The starting design was a nanobody set against a bacterial DUF1801 domain-containing protein, with all three CDRs on the target and a little help from the framework.

Target: MGGSVLSAKRKTDSDADAFLHALKHERKEEIEAVRAIIRAADQKLVERIKWNAPSYGYDDDRITFRLHPKNVVHLVFHRGAKKRTDSFTFEDETGLLDWLAGDRAVVKFDDMQDVRGKKTKLAKLVARWMKATN

Starting nanobody: QVQLVESGGGVVQAGGSLRLSCAASGSISSDYDMAWYRQAPGNVRRLVAAITVADNYPNYEDSVRGRFTISRDNAENTVSLQMNSLKPEDTAIYYCNVGLEGLIDYGDPDSWGQGTQVTVSS

Folding the sequences together gives this model.
Amino acid sequence: MGGSVLSAKRKTDSDADAFLHALKHERKEEIEAVRAIIRAADQKLVERIKWNAPSYGYDDDRITFRLHPKNVVHLVFHRGAKKRTDSFTFEDETGLLDWLAGDRAVVKFDDMQDVRGKKTKLAKLVARWMKATN
Amino acid sequence: QVQLVESGGGVVQAGGSLRLSCAASGSISSDYDMAWYRQAPGNVRRLVAAITVADNYPNYEDSVRGRFTISRDNAENTVSLQMNSLKPEDTAIYYCNVGLEGLIDYGDPDSWGQGTQVTVSS
């Protein structure tokens, strides 16, 4: 009987929960589904709101939602903000990444069925990306 | 690489207004944001305001919210920052840049321009 009302209240008051509740977006169910996959894939990820979207990383961000226009659900996989001169490569076994540059790529989700179909691959990709970029 | 040129800075009294403009050397992908940053002497460059290219959705740092307005002009391929109710702490070199969400905080490292000085006297 030890579950406290305080614990339940704090879980529902997260910055990302409040942001998504207030967000005017056509595909909030897809956003929440993708969010759940990311959070389950890596329990160490810190979730915070960066400007217009939830973002995930350890010390700084590596995976960030792109939610504009209001019918878009994309994830940007990136190496943070610092300029890098190294030679970065990443072998994407999942096939989910659409590369924008050598160190930046996007995963797109068309609808809920697409989110469900990509669930296992996305979880693997999240784990692999965090290992490769930290 | 997008070339970005800032203009419109100057000296103004506290409480005054300035309008900054940033011209881009070509079209910016709808996957990107455009943004304004500022750097006071001895400090890091910090994000001030950003606007999405896809649907012109703005966002602001808390200290300028309600005083500054970011906007885009598609026909002129420019982004502007209207700065009202200026305070001495707004004194800085102002820069514009581009980037994806999540990367906009620091901007594209290859696209920084010279910036434009804003000085707010008390």
């Amino acid at each position: 009987m030890g579950g406290s009302v305080l614990s339940a209240k704090r879980k529902t008051d997260s910055d990302a929960d409040a942001f998504l509740h207030a967000l005017k977006h056509e595909r909030k169910e897809e956003i929440e589904a993708v969010r759940a996959i990311i959070r389950a894939a890596d329990q160490k990820l810190v979730e915070r709101i960066k400007w217009n979207a939830p973002s995930y990383g350890y010390d700084d961000d590596r995976i960030t939602f792109r939610l504009h226009p209001k019918n878009v659900v994309h994830l940007v996989f990136h190496r943070g903000a610092k300029k890098r001169t190294d030679s970065f490569t990443f072998e994407d076994e999942t096939g989910l990444l659409d590369w924008l540059a050598g160190d930046r790529a996007v995963v797109k989700f068309d609808d809920m069925q697409d989110v469900r179909g990509k669930k296992t691959k996305l979880a693997k990709l999240v784990a692999r990306w965090m290992k490769a970029t930290n | 690489q997008v070339q970005l040129v800032e203009s419109g800075g100057g000296v103004v009294q506290a409480g005054g207004s300035l309008r900054l403009s940033c011209a881009a050397s070509g079209s910016i992908s709808s996957d990107y944001d455009m943004a304004w940053y500022r750097q006071a002497p001895g400090n890091v460059r910090r994000l001030v305001a950003a606007i999405t290219v896809a649907d012109n959705y703005p966002n602001y740092e808390d200290s300028v919210r309600g005083r500054f307005t970011i906007s885009r002009d598609n026909a002129e391929n420019t982004v502007s920052l209207q700065m009202n109710s200026l305070k001495p702490e707004d004194t800085a070199i102002y820069y514009c840049n581009v980037g994806l969400e999540g990367l906009i905080d620091y901007g594209d490292p290859d696209s920084w321009g010279q910036g434009t000085q804003v000085t707010v006297s008390s």

Residues are numbered sequentially along each chain, not by an antibody scheme. All structures and binding outcomes here were computed, and none was measured.

In CDR1, S30 and D31 made backbone hydrogen bonds to the target's R66, and D31 also formed a salt bridge with it. In CDR2, T52, A54, D55 and Y57 gathered around the target loop bearing H68 and P69, while A50, N59 and framework L47 lay against the target's W51. CDR3 stretched across the target's strands, with its L100 on the target's V76 and L100, and reached out to K50, H78, A81 and K83.

The first mutant was Y57Q+D110Q. In the binder, Y57 had rested on the target's N52 and H68, and D110 had paired with its K83. The mutant was far less likely to bind, by the model, and had no reliable pose. An aromatic ring and a salt bridge went together, so the loss could not be assigned to either.

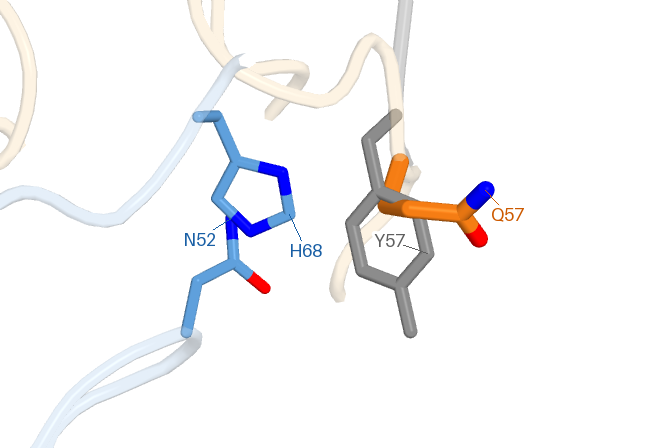
Y57Q laid onto the parent's pose near target N52 and H68, with the old side chain gray, the new one orange and target residues blue. Throughout, dashed lines are the polar contacts of just the one model drawn; the text counts only contacts that most of the models share.

E101Q removed the charge from a CDR3 residue that lay against the target's R66. It was predicted to be helpful, and this mutant became the parent. Q101 stayed on R66 and added a hydrogen bond to the backbone of target H68, although the binder's S30 lost its bond to R66 and P109 left K83. The glutamate had made no salt bridge with R66, so an amide, which can donate hydrogen bonds as well as accept them, probably suited the site better.

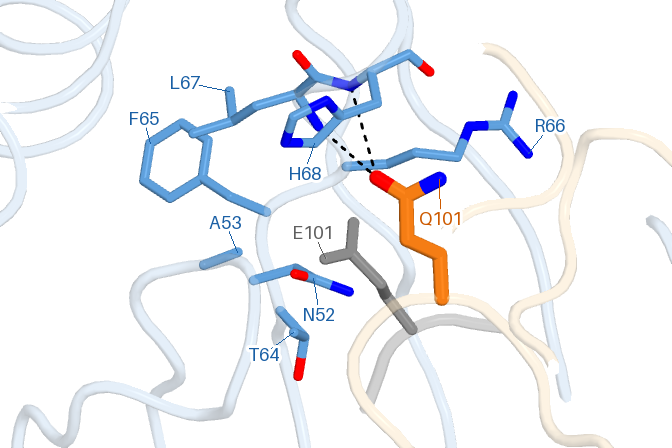
E101Q among target residues including A53, T64, R66 and H68.

L103W+Y106F changed two CDR3 residues, the leucine touching the target's H78 and the tyrosine touching its A81. The pair came out behind in the prediction. F106 remained on A81, but W103 lay on target R104 instead of H78. Among other shifts, the target's R66 traded its salt bridge with D31 for one with D33. The bulky indole may not have fitted where the leucine had, though this mutant alone could not separate the two mutations.

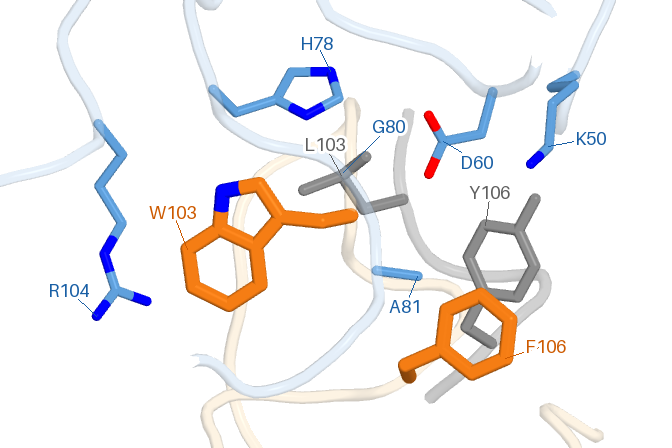
L103W+Y106F with target H78, G80, A81 and R104.

In CDR2, D55 hydrogen-bonded to the target's H68 and sat against both H68 and P69. The mutation D55F was predicted to be very harmful, and the model could no longer place the nanobody with confidence. A phenyl ring cannot replace that hydrogen bond, and it probably needed more room than the loop offered.

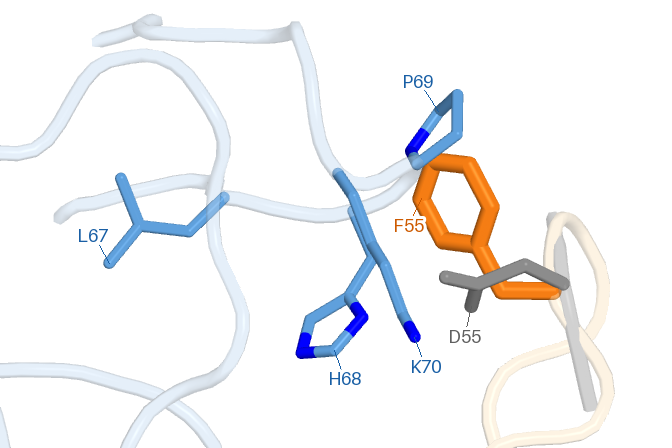
D55F laid onto the parent's pose beside target H68, P69 and K70.

D33F put the same ring at a CDR1 position that had no consistent contact with the target. It was predicted to be harmless, but brought no gain and was not kept. F33 found no steady partner either, which probably explains the tolerance. Elsewhere, S30 regained its bond to the target's R66 and Q101 touched A53 and T64, to no net effect.

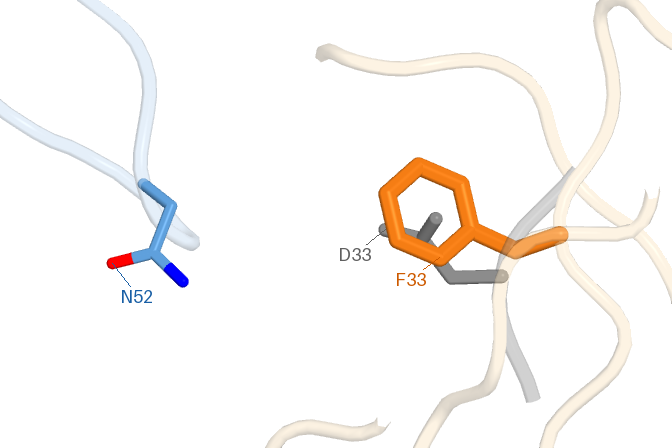
D33F with target N52.

D31L+Q101D altered two binder residues that lay on the target's R66: D31, which formed the salt bridge, and Q101, which also bonded to the H68 backbone. The mutant was predicted to bind much more weakly, with no dependable pose. Leucine offers arginine no polar side-chain partner, and aspartate put a charge back at 101 on a shorter arm. Either could have been responsible.

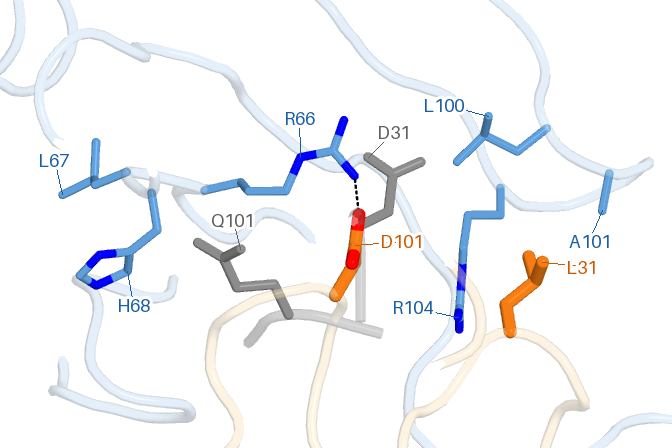
D31L+Q101D near target R66, H68, L100 and R104.

The next mutant, D31S+D55H, replaced the aspartate paired with the target's R66 and the one bonded to its H68. It fell far behind the parent in the prediction, and its docking was uncertain. Given the result with D55F, the histidine was a reasonable suspect, but the serine's share remained unknown.

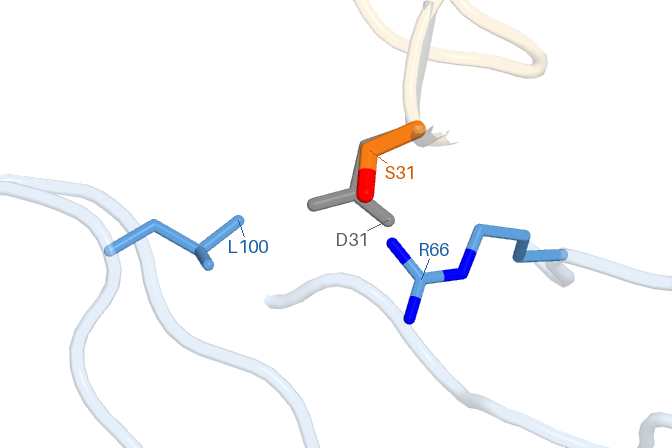
D31S laid onto the parent's pose near target R66 and L100.

Y106F was then made alone, taking the hydroxyl off the ring that lay on the target's A81. Predicted binding was essentially unchanged, and the parent stayed. F106 made the same contact, so the hydroxyl appeared dispensable. This also pointed to L103W as the likelier cause of the earlier pair's decline.

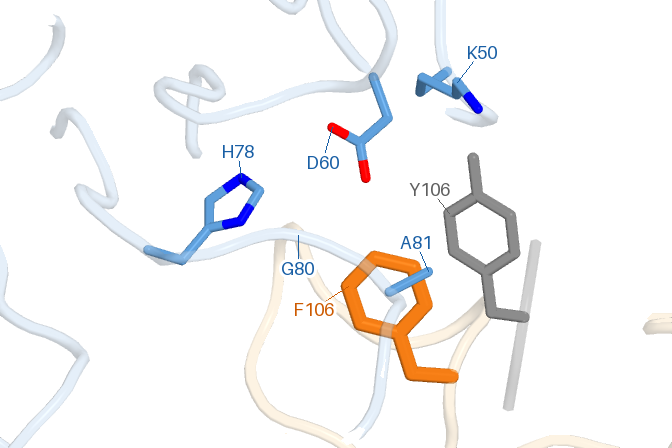
Y106F with target H78, G80 and A81.

D55E kept the carboxylate that bonded to the target's H68 and lengthened its side chain by one methylene. By the model, the mutant was much less likely to bind, and no convincing pose emerged. Charge alone was evidently not enough. The site next to H68 and P69 seemed to need the acid at the short reach of aspartate.

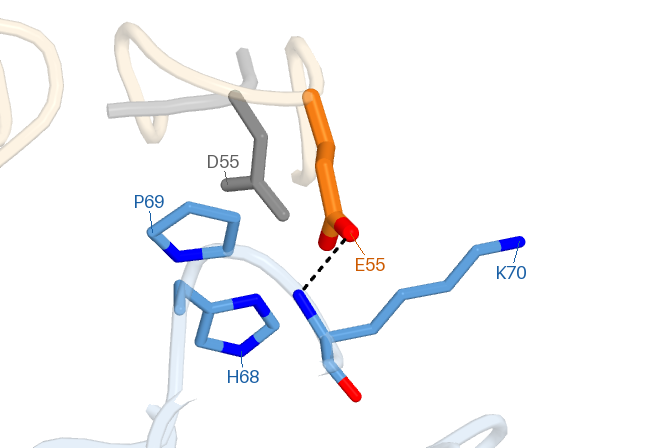
D55E beside target H68, P69 and K70.

D55L+D110G removed both the binder's hydrogen bond to target H68 and the acid that had paired with K83 in the starting design. The combination was predicted to be severely harmful and left the binding mode undefined. Leucine is branched like aspartate but nonpolar, so the result fitted the other substitutions at 55. It said little about the glycine at 110.

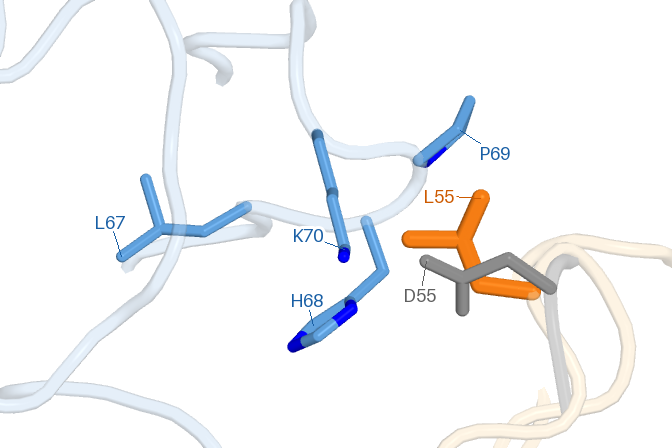
D55L laid onto the parent's pose beside target H68, P69 and K70.

T52Q lengthened a small CDR2 residue that pressed on the target's H68. This mutant was predicted to bind more weakly. Q52 still touched H68, but D55 lost both its hydrogen bond and its packing there, and new contacts from S30, L103 and P109 did not compensate. The longer side chain probably crowded the histidine away from the aspartate.

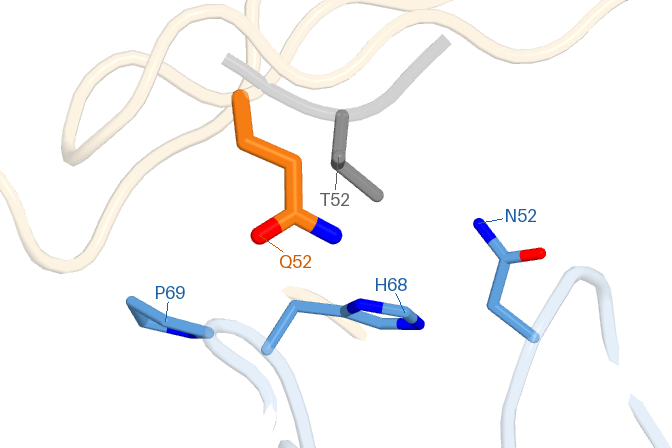
T52Q with target N52, H68 and P69.

Y57K exchanged the CDR2 tyrosine lying on the target's H68 for a flexible, positively charged chain. It came out far behind in the prediction, without a trustworthy pose. A flat ring can give a histidine a broad, rigid surface to rest against, and lysine presumably could not. Losing the tyrosine might therefore have been enough to explain Y57Q+D110Q too.

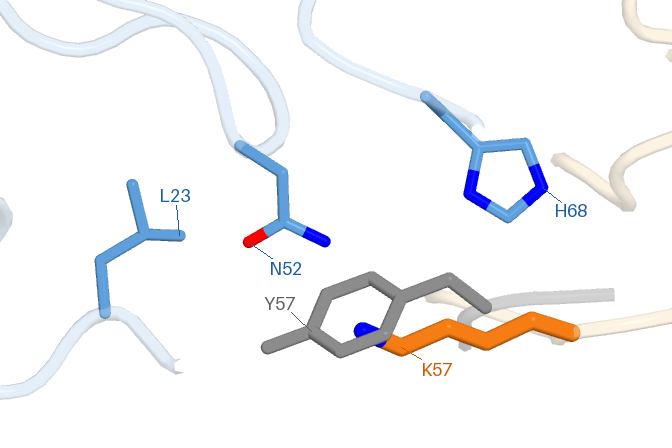
Y57K near target N52 and H68.

Further along CDR2, N59 lay against the target's W51. N59T was predicted to be neutral and was not carried forward. Threonine touched the tryptophan just as asparagine had, suggesting that a small polar side chain was sufficient and the amide itself was not needed.

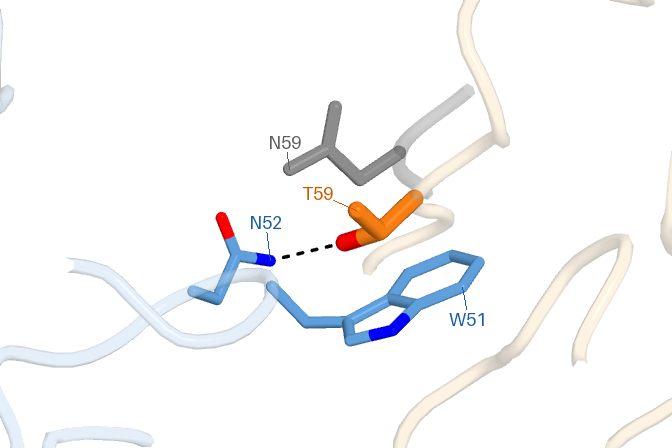
N59T with target W51 and N52.

Y57L offered the target's H68 an aliphatic side chain in place of the tyrosine ring. Binding was predicted to be far weaker, and the model settled on no clear arrangement. With glutamine, lysine and leucine all faring alike, hydrophobicity alone did not seem to be the requirement. The ring was the likely one, although these mutants did not separate it from its hydroxyl.

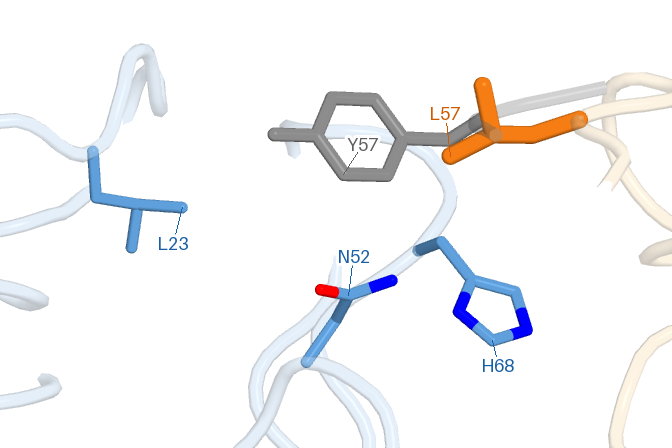
Y57L near target N52 and H68.

S30D+D105E combined mutations in CDR1 and CDR3. In the parent, S30 had no steady target contact, while D105 formed a salt bridge with the target's K50 and a hydrogen bond to W51. The mutant was predicted to bind more tightly and became the new parent. D30 made a backbone hydrogen bond to the target's R66, and E105 kept the K50 salt bridge while packing against W51 in place of the hydrogen bond. Q101 also reached target A53, and D31 lost its packing on R66. An extra acid near the arginine may have helped, as may a longer side chain along the tryptophan, but neither mutation was tested alone.

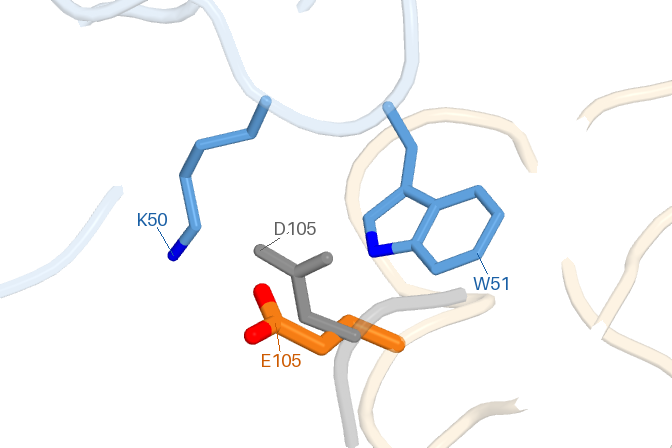
D105E with target K50 and W51.

G102Y placed a large ring in CDR3, where the glycine had only grazed the target's T64 and H78. It was predicted to be harmful. Y102 did make broad contact, with target T64, V76, H78 and R104. However, D30 lost its bond to R66, Q101 lost one it had been making to the W51 backbone, and the binder's L100 left the target's L100. The ring probably won its contacts by displacing its neighbours, or the loop may have needed the backbone freedom of glycine.

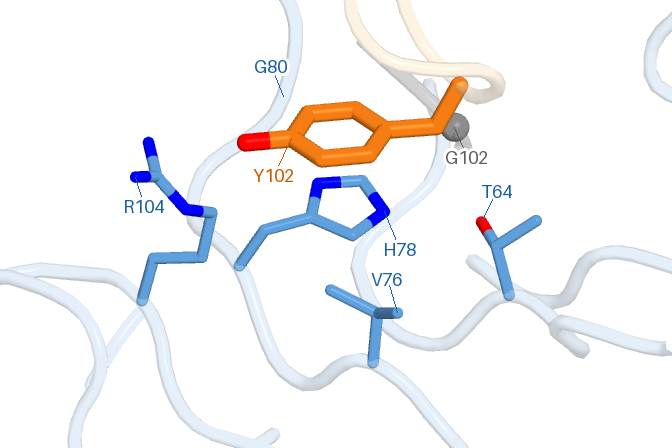
G102Y with target T64, V76, H78 and R104.

D31Q neutralized the CDR1 residue that held the target's R66 by a salt bridge and a backbone hydrogen bond, and that also touched the target's L100. It came out ahead in the prediction and was carried forward. Q31 retained only the backbone bond, so the contacts did not explain the gain. With acids at binder positions 30 and 33, one at 31 may have been redundant. The earlier leucine and serine came with other mutations and before S30D, so they were not a fair comparison.

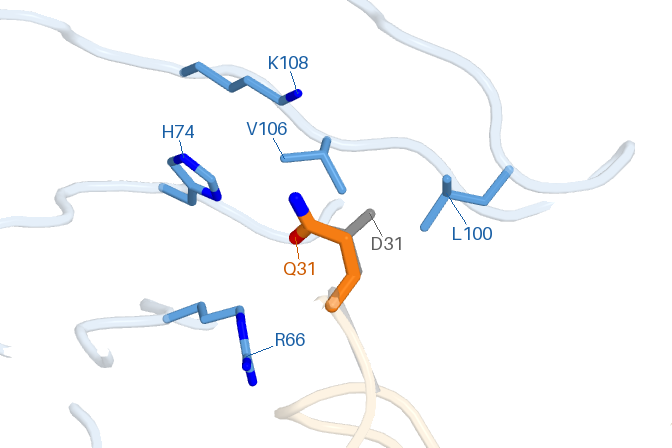
D31Q with target R66, H74, L100 and V106.

Y32F removed the hydroxyl from a CDR1 tyrosine that only brushed the target's R66. The model made this mutant less likely to bind. F32 had no stable target contact, Q31 lost its backbone bond to R66, and the binder's L100 and Q101 came off V76 and A53, respectively. N59 gained a hydrogen bond to target N52. The effect looked indirect, as though the hydroxyl had helped hold the binder's loops in position.

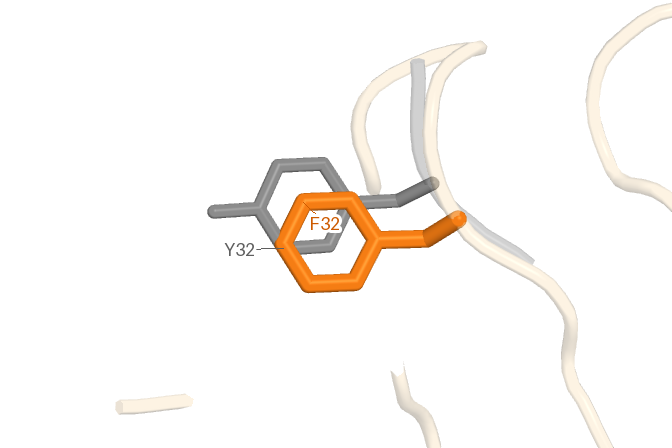
Y32F, with no target residue close enough to be drawn.

The best design overall was thus S30D+D31Q+E101Q+D105E. It had a confidently modelled interface and was predicted to bind far more tightly than the starting nanobody.

Final nanobody: QVQLVESGGGVVQAGGSLRLSCAASGSISDQYDMAWYRQAPGNVRRLVAAITVADNYPNYEDSVRGRFTISRDNAENTVSLQMNSLKPEDTAIYYCNVGLQGLIEYGDPDSWGQGTQVTVSS

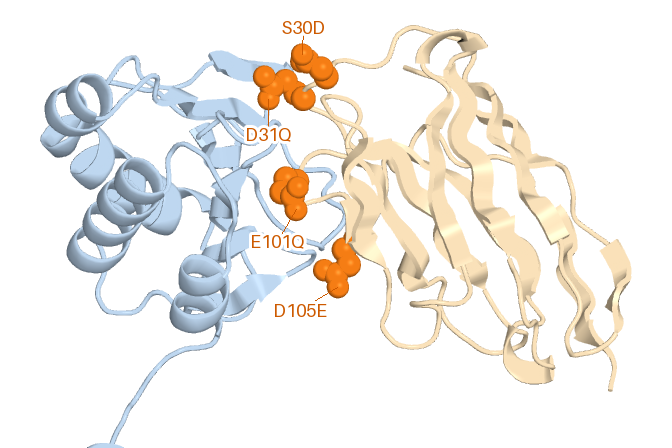
The final complex, with the target pale blue, the binder pale orange and the side chains that differ from the start as orange spheres.

Above all, the predictions favored preserving CDR2 around the target's H68 and P69: a compact threonine at binder position 52, aspartate specifically at 55, and tyrosine at 57. At the target's R66 they favored backbone hydrogen bonds from D30 and Q31, with D33 supplying the salt bridge in the final model and Y32 keeping its hydroxyl. Position 101 did best as a neutral glutamine, which ended up lying on target A53, T64 and R66 and bonding to the W51 backbone.

The target's W51 was covered by L47, A50, a small polar residue at 59 and E105, whose salt bridge to K50 was absent from the final model. In CDR3, the leucines at 100 and 103 lay across the target's V76, L100, H78 and R104, the position between Q101 and L103 did better as glycine, and either tyrosine or phenylalanine served at 106. The model disfavored added bulk at 52 and 102, and probably at 103, along with every replacement tried at 55 or 57. Its gains came from modest polar changes around an intact CDR2.